Interviewer: Which surface of the target does the binder cover?

Designer: A mostly helical face of a hemerythrin-like domain-containing protein, where acidic side chains and a few arginines lie alongside alanines, leucines and isoleucines. The binder, a 93-residue minibinder, meets it with its first and second helices. All structures and binding effects here are computed predictions, with no experimental measurements behind them.

Interviewer: Here are the starting sequences.

Target: MVSVERLIDEHAQISARSDALLQAAASASPTMLRTMIIGLDTELAAHLATEDFEVYPHLLAKGDMAQREAAEIAMGDFDELAGEWRAYVEEWTADEIESDRELFNEASKRILSALSARVRIENEILYPLALSCGTITLREANARMGAG

Binder: GRRRRERYRERRERAKERNKRFFKSFAKLLVRVARSAKKSAKENGSDDEEISEKAEQIKKLIKFLLDMFKDGGDDFDDLIDEVEEFLDDLFDL

Predicted structure:
Amino acid sequence: MVSVERLIDEHAQISARSDALLQAAASASPTMLRTMIIGLDTELAAHLATEDFEVYPHLLAKGDMAQREAAEIAMGDFDELAGEWRAYVEEWTADEIESDRELFNEASKRILSALSARVRIENEILYPLALSCGTITLREANARMGAG
Amino acid sequence: GRRRRERYRERRERAKERNKRFFKSFAKLLVRVARSAKKSAKENGSDDEEISEKAEQIKKLIKFLLDMFKDGGDDFDDLIDEVEEFLDDLFDL
């Protein structure tokens, strides 16, 4: 059984990298920006693999009808978002960033906002739903939903 | 250049449509969770004050979702109204 605390720690690391990239997008060197993109991509890929192999299969197997529907909605949306992220990573080499910084900044705002929204939805909604079916262990699921 | 900007615009429009579908599906799911929680609370003898607090918490979660989709415009305003109407009916507030 996967630990929600570990998953939330991974979300905090992903969010920190995303925030740093967003703040740097307009002014940092293209090489530095490319390094930041690759670092975020590496961490995101590892995190998504954990969710795909440990979280969503258990939720689909053990959840009630609403919890299974939540997993299906989330997995479908995340597959599309992952495709958008891959396209972003493939498009924005250092040379491409240098060639059109303005479009890079716009593209970065959009994709990083989408990643941030996904992280918050998982922390505030999906992980608490998974805890209610016993798929993920956390002591205070109701407190998280209530504290939001 | 021009081809990259065209690809970006197409991706942006598809992302907006994906966000609308996702939010609508997820808001409906939150309403179903609220309905199930209300039924369980009444079976366990919870009073109306506890049920009203849960309704407010779920309204806050839905408003949280809407804030994340700040490019929503009029389409999201309609969704907000629909979901708030559902929650008011469900919790009899």
């Amino acid at each position: 059984m996967v630990s929600v605390e570990r998953l939330i720690d991974e979300h905090a690391q992903i969010s920190a990298r995303s925030d740093a990239l967003l703040q740097a997008a307009a002014s940092a060197s293209p090489t530095m920006l490319r390094t930041m993109i690759i670092g975020l991509d590496t961490e995101l890929a590892a995190h998504l693999a954990t969710e795909d192999f440990e979280v969503y299969p258990h939720l689909l197997a053990k959840g009630d009808m609403a919890q299974r529907e939540a997993a299906e909605i989330a997995m479908g949306d995340f597959d599309e978002l992952a495709g958008e992220w891959r396209a972003y990573v493939e498009e924005w080499t250092a040379d491409e960033i240098e060639s059109d910084r303005e479009l890079f900044n716009e593209a970065s705002k959009r994709i990083l906002s989408a990643l941030s929204a996904r992280v918050r939805i998982e922390n505030e909604i999906l992980y608490p739903l998974a805890l209610s079916c016993g798929t993920i262990t956390l002591r205070e699921a109701n407190a998280r939903m209530g504290a939001g | 250049g021009r081809r990259r900007r065209e690809r970006y615009r197409e991706r942006r429009e598809r992302a907006k449509e994906r966000n609308k579908r996702f939010f609508k599906s997820f808001a409906k799911l939150l309403v179903r969770v609220a309905r199930s929680a209300k039924k369980s609370a009444k079976e366990n003898g919870s009073d109306d004050e506890e049920i009203s607090e849960k309704a407010e918490q779920i309204k806050k979660l839905i408003k949280f979702l809407l804030d994340m989709f700040k490019d929503g415009g009029d389409d999201f305003d309609d969704l907000i109204d629909e979901v708030e109407e559902f929650l008011d009916d469900l919790f009899d507030l």

Each trial mutates the parent, meaning the best binder so far. What does L61I do, in the second helix?

Designer: It comes out ahead in the prediction and becomes the parent. Binder Leu61 only grazes target Glu124, whereas isoleucine rests against target Ile125. The differently branched side chain may fit better, though that contact is faint in later models, so the explanation is tentative.

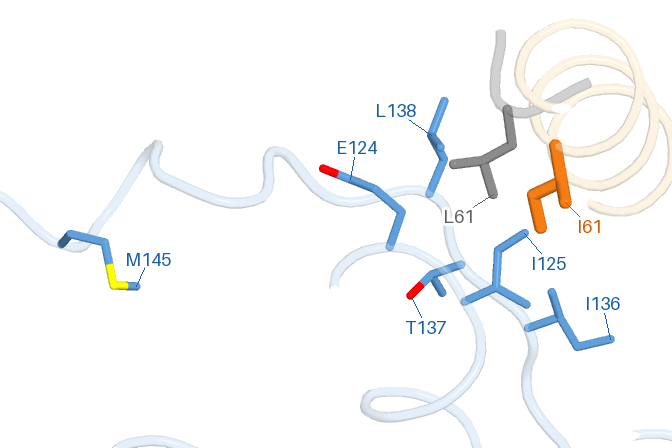
L61I with target residues including Glu124 and Ile125, showing the old side chain in gray, the new in orange and the target in blue. These views use one predicted model apiece and draw its polar contacts as dashes; only those that persist from model to model count as bonds in the text.

Interviewer: And R11F/R18H, in the first helix?

Designer: It is predicted to bind far more weakly. In the parent, binder Arg11 forms a salt bridge with target Glu91, and binder Arg18 pairs with target Asp77 and Glu84. Removing positive charge opposite this acidic stretch is a plausible cause, but the mutant cannot be placed reliably, so its contacts are unknown.

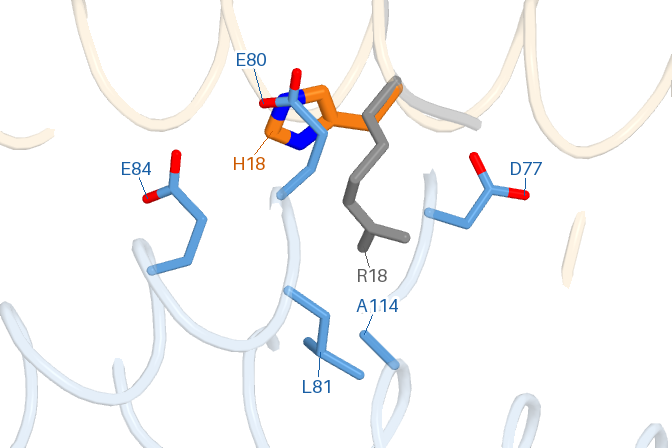
The R18H site with target Asp77, Glu80, Leu81 and Glu84.

Interviewer: What about M68T/D71E, in the second helix?

Designer: That pair is predicted to bind more tightly and is carried forward. Threonine keeps methionine's contact with target Ala117 while giving up Arg120 and Ile121. Glutamate, longer than the aspartate it replaces, reaches target Arg120 for a new salt bridge, and binder Asp74 gains one with target Arg110. These charge pairs may outweigh the lost packing, though neither mutation is tested alone.

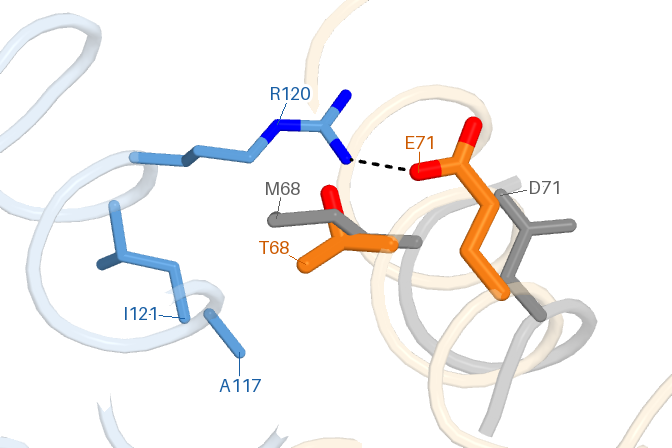
M68T/D71E with target Ala117, Arg120 and Ile121.

Interviewer: How does R4M/V33L/L65M fare, across both helices?

Designer: It comes out behind in the prediction. Binder Met4 still lies against the target, but lacks arginine's salt bridges to target Glu91 and Glu96 and its hydrogen bond to Ser99. Binder Leu33 makes fuller contact with target Ala66, while binder Met65 loses target Ile125. The missing polar contacts may matter most, but the effects cannot be separated.

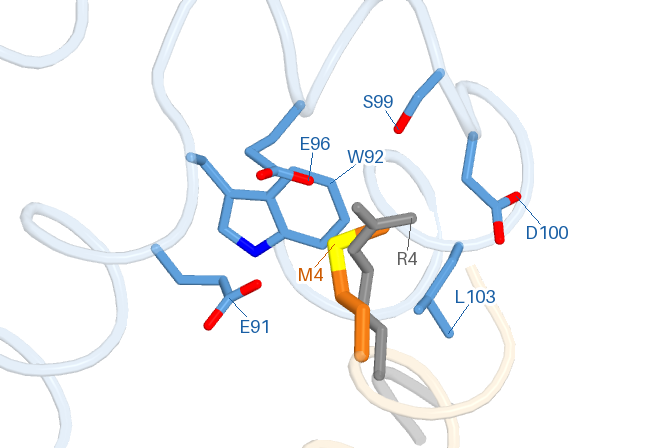
R4M with target Glu91, Trp92, Glu96, Ser99 and Leu103.

Interviewer: What happens with G72F, at the end of the second helix?

Designer: The mutant is predicted to bind more weakly. Glycine lightly brushes target Arg110 and Ser113, and the phenylalanine finds no steady partner. Meanwhile binder Phe64 loses target Ile121, Glu124 and Ile125, suggesting that the added bulk disturbs how this helix sits.

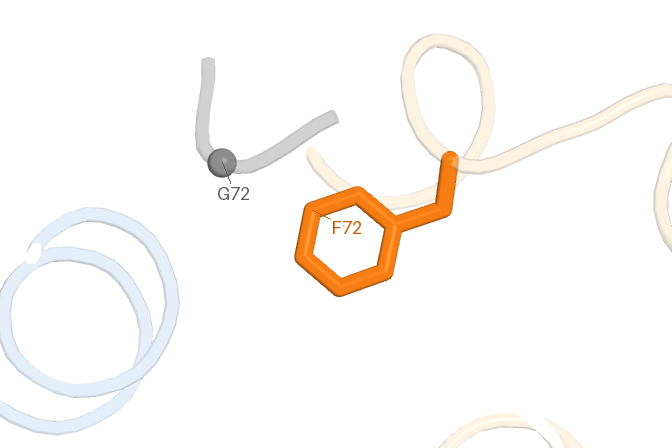
G72F with the old binder laid onto the new pose and no target residue near enough to draw.

Interviewer: And R7Q/S25N/G73K?

Designer: That trial comes out far behind in the prediction. In the binder's first helix, Gln7 loses arginine's salt bridge to target Glu91, while binder Asn25 touches target Ile73 as serine does. In the binder's loop, Lys73 has no lasting contact, where glycine skims target Arg110. The lost bridge may contribute, but the contacts hardly explain so large a drop.

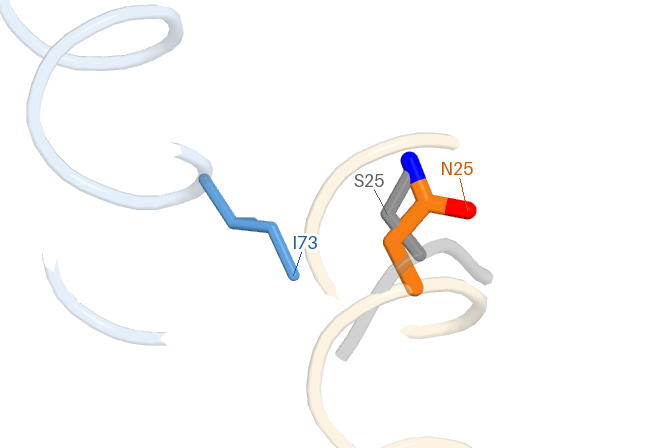
S25N beside target Ile73.

Interviewer: What does V33Y/I61L/F64M give?

Designer: A design predicted to bind more weakly. Binder Phe64 spreads across target Arg120, Ile121, Glu124 and Ile125, and methionine loses the isoleucines. Binder Leu61 does reach target Ile125, while binder Tyr33 finds no stable partner. A flexible chain probably covers this nonpolar patch less well than a broad ring, although the other mutations may contribute.

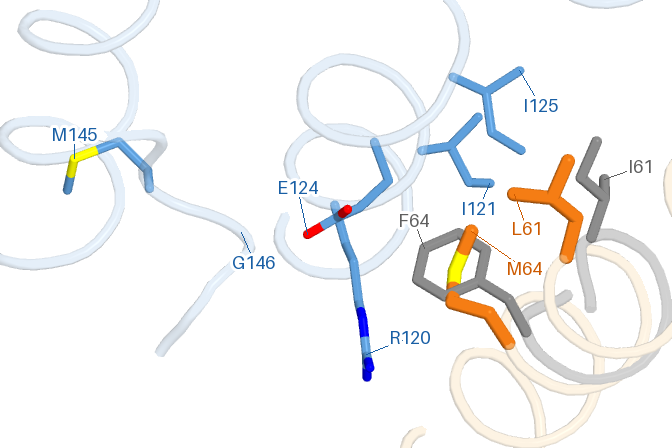
I61L/F64M with target Arg120, Ile121, Glu124 and Ile125.

Interviewer: How about R4P/F26L, both in the first helix?

Designer: It comes out behind in the prediction. Proline keeps only glancing contact where binder Arg4 bridges to target Glu91 and Glu96. The smaller binder Leu26 retains target Ile73 but no longer reaches Ala70 or Ile125. Both charge pairing and nonpolar coverage shrink, and either could be responsible.

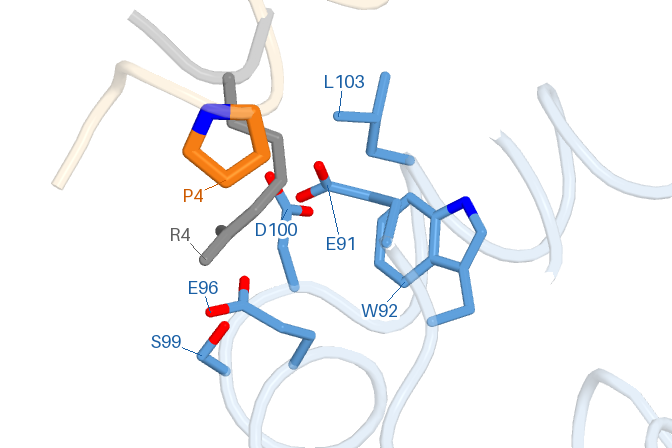
R4P with target Glu91, Trp92, Glu96 and Leu103.

Interviewer: And S25E/F64V/T68V?

Designer: This one is predicted to bind more weakly. Binder Glu25 stays against target Ile73. Binder Val64 loses target Arg120 and Ile121, which binder Val68 picks up, apparently without making up for the ring. Salt bridges also vanish between binder Arg11 and target Glu91, and between binder Asp74 and target Arg110, so the cause may be shared.

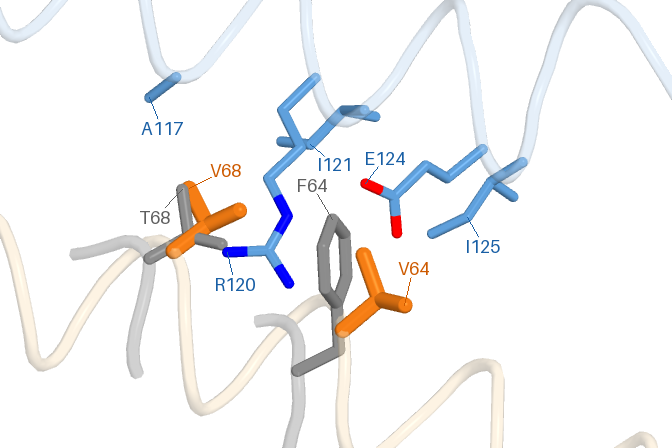
F64V/T68V with target Ala117, Arg120, Ile121, Glu124 and Ile125.

Interviewer: What does F26L do alone?

Designer: By itself it comes out behind in the prediction. Leucine again keeps target Ile73 and loses Ala70 and Ile125, and binder Phe64 slips off target Ile121. The ring of binder Phe26 spans neighboring target helices, and leucine, although also hydrophobic, seems too short to do so.

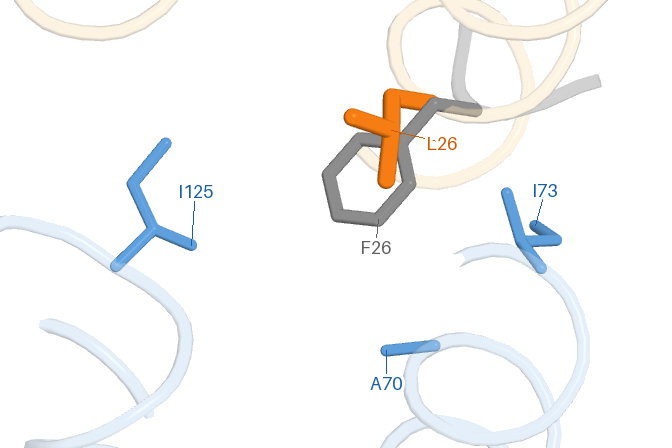
F26L with target Ala70, Ile73 and Ile125.

Interviewer: What about R5L/A15G/R21K, along the first helix?

Designer: It comes out ahead in the prediction and is the new parent. Binder Leu5 gives up arginine's salt bridge to target Asp100, but binder Arg4 takes over that partner. Binder Lys21 preserves the bridge to target Glu80, and binder Gly15, like alanine, scarcely meets the target. The rearranged arginine might help, but the contacts do not clearly explain the gain.

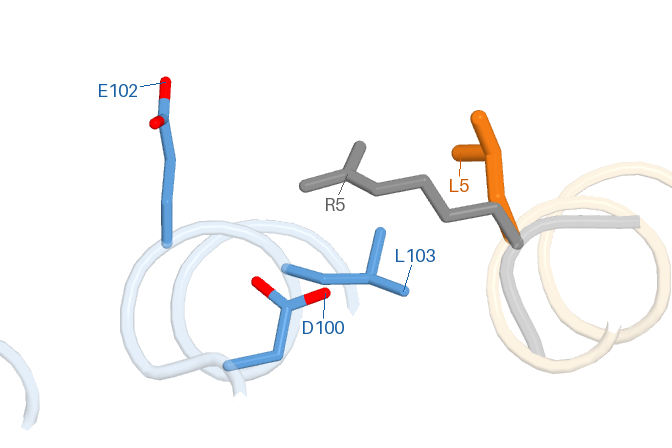
R5L with target Asp100, Glu102 and Leu103.

Interviewer: How does R4H/F69V/G72H compare?

Designer: It is predicted to bind much more weakly. Binder His4 hydrogen-bonds to target Glu96, replacing an arginine that bridges to target Glu91, Glu96 and Asp100. In the second helix, binder Val69 loses phenylalanine's contact with target Ile121. Binder His72 adds hydrogen bonds to target Ser113 in place of glycine's backbone bond to target Arg110, but these apparently cannot offset the losses.

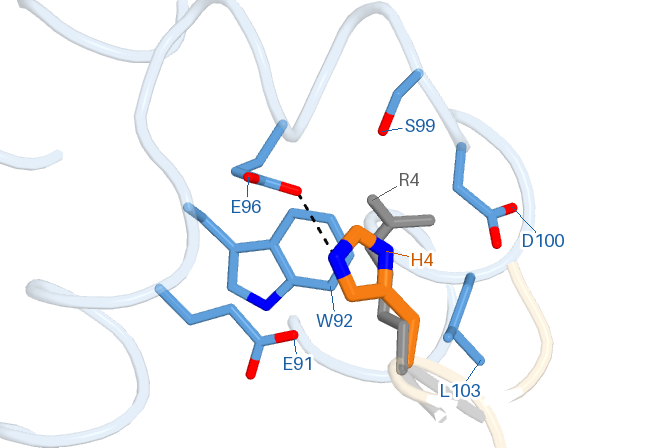
R4H with target Glu91, Glu96, Ser99 and Asp100.

Interviewer: And L29V/I61F?

Designer: The pair comes out far behind in the prediction. In the first helix, the shorter binder Val29 loses target Ala66, while binder Phe61 gains packing against target Arg120, Ile121, Glu124 and Ile125. Farther away, binder Arg4 loses its hydrogen bond to target Ser99 and its bridge to target Asp100. The local contacts alone do not account for the drop.

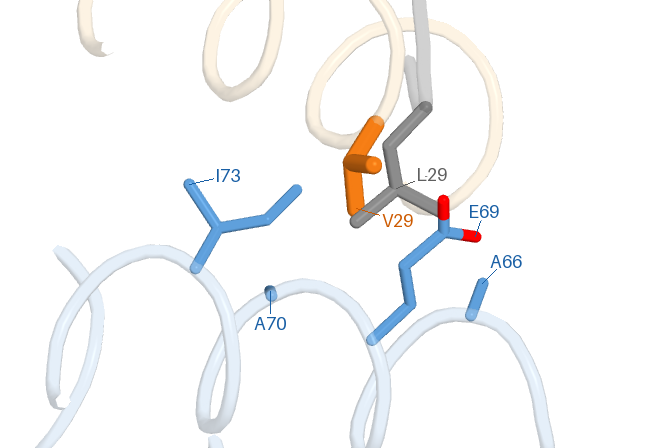
L29V with target Ala66, Glu69, Ala70 and Ile73.

Interviewer: What comes of Y8E/R11A/F64V?

Designer: It is predicted to bind more weakly. In the first helix, binder Glu8 gains a salt bridge to target Arg110 but drops tyrosine's contact with target Glu106. Binder Asp74 loses its own bridge to that arginine, so the gain may be merely an exchange. Binder Ala11 cannot pair with target Glu91, and binder Val64 again loses target Arg120 and Ile121.

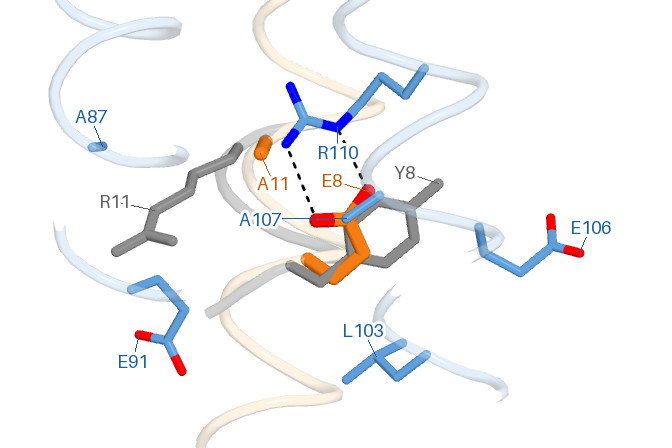
Y8E/R11A with target Ala87, Glu91, Leu103, Glu106 and Arg110.

Interviewer: What about R11G/F22I, in the first helix?

Designer: In the prediction it comes out far behind. Binder Arg11 meets target Ala87 and Glu91, and binder Phe22 lies against target Ile73, Asp77 and Ile121. Neither replacement holds a steady contact, and the binder shifts on the target. Losing both a charge pair and a central ring plausibly loosens its placement.

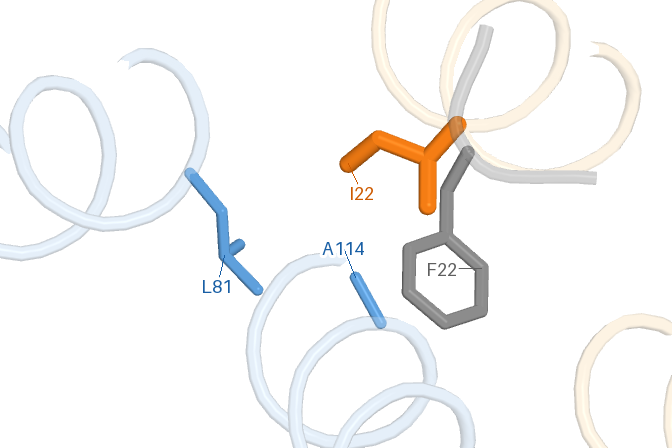
F22I with target Leu81 and Ala114, the old binder laid onto the new pose.

Interviewer: And R11E/I61F?

Designer: That design is predicted to bind far more weakly. Binder Glu11 loses the salt bridge to target Glu91 and brings negative charge toward an acidic region. Binder Phe61 only brushes target Ile125, as isoleucine does. The charge reversal is a reasonable suspect, but I61F also appears in an earlier large drop.

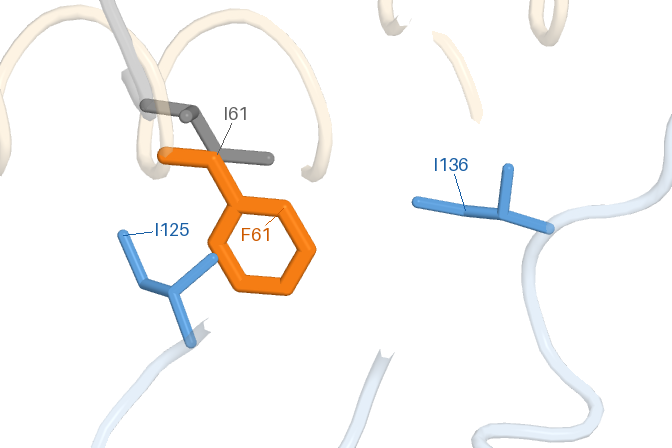
I61F with target Ile125 and Ile136.

Interviewer: How does F22I fare on its own?

Designer: It comes out far behind in the prediction. Isoleucine loses target Ile73 and Ile121 and only grazes Asp77. The binder shifts again, with its Arg4, Tyr8 and Arg18 each losing some packing. Since this mutation suffices, the ring of binder Phe22 probably helps seat the whole first helix.

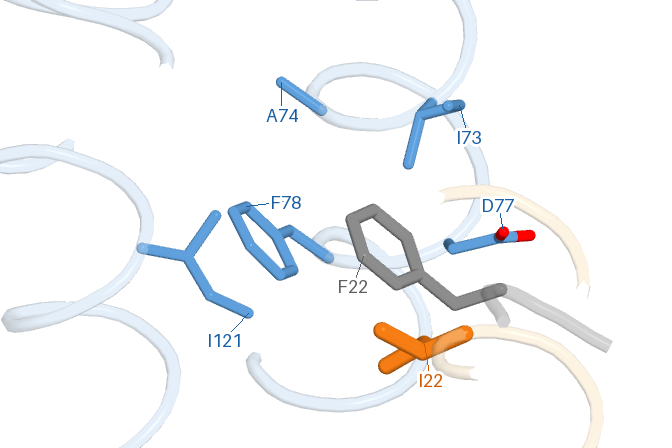
F22I with target Ile73, Ala74, Asp77, Phe78 and Ile121.

Interviewer: What does R11E/L29V/I61F do?

Designer: The combination is predicted to bind much more weakly, so the parent stays. Binder Glu11 forfeits the bridge to target Glu91, binder Val29 loses target Ala66, and binder Arg4 lets go of target Asp100. Binder Phe61 settles against target Glu124 and Ile125, which seems to offer too little in return.

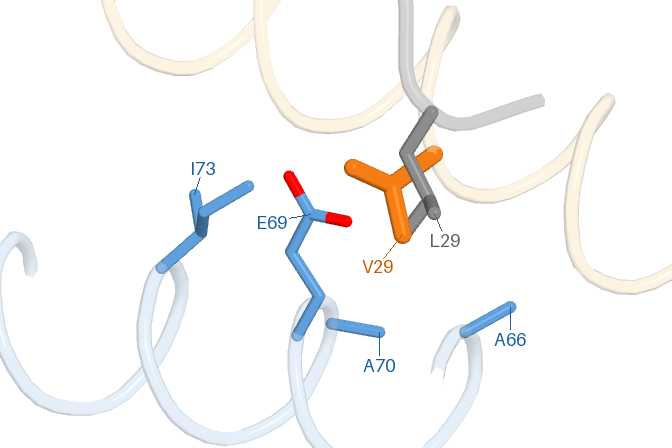
L29V beside target Ala66, Glu69, Ala70 and Ile73.

Interviewer: Which design is best overall?

Designer: The one carrying R5L/A15G/R21K/L61I/M68T/D71E. It is predicted to bind far more tightly than the starting binder, with a confidently modelled interface.

Its sequence: GRRRLERYRERRERGKERNKKFFKSFAKLLVRVARSAKKSAKENGSDDEEISEKAEQIKKIIKFLLDTFKEGGDDFDDLIDEVEEFLDDLFDL

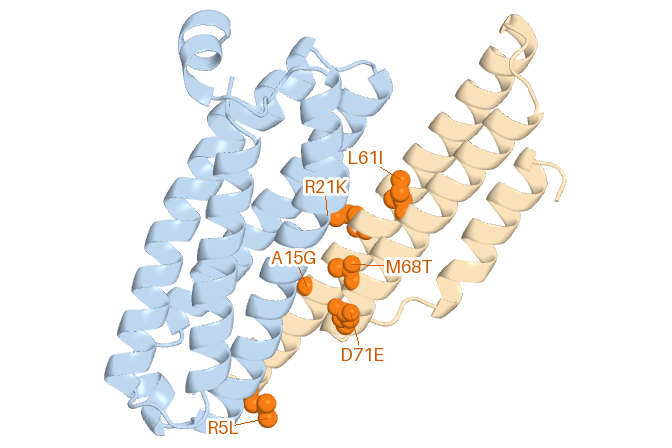
The final complex, with the target in pale blue, the binder in pale orange and side chains that differ from the start as orange spheres.

Interviewer: So what does this target want from a binder?

Designer: The predictions favor broad hydrophobic side chains over target Ala70, Ile73, Ile121 and Ile125. Single mutations support phenylalanine at binder position 22 most strongly, and also at 26. Support for binder Phe64, Leu29, Leu65 and Phe69 comes from combined mutations and is less certain. At binder position 61, isoleucine is favored over leucine.

They also favor positive charge along the first helix, facing the target's acidic stretch from Asp77 to Asp100: arginines at binder positions 4, 7, 11 and 18, and a basic residue at 21, although no trial isolates these. Opposite target Arg120 and Arg110 the favored charge reverses, with binder Glu71 and Asp74 supplying the salt bridges.

The predictions argue against shrinking the central rings, removing or reversing the charge at binder positions 4 and 11, and adding bulk at 72. Every design with phenylalanine at 61 also comes out far behind, though always with other mutations. Extra contacts alone are a poor guide here, and the favored designs keep the aromatic center seated, with complementary charges along both helices.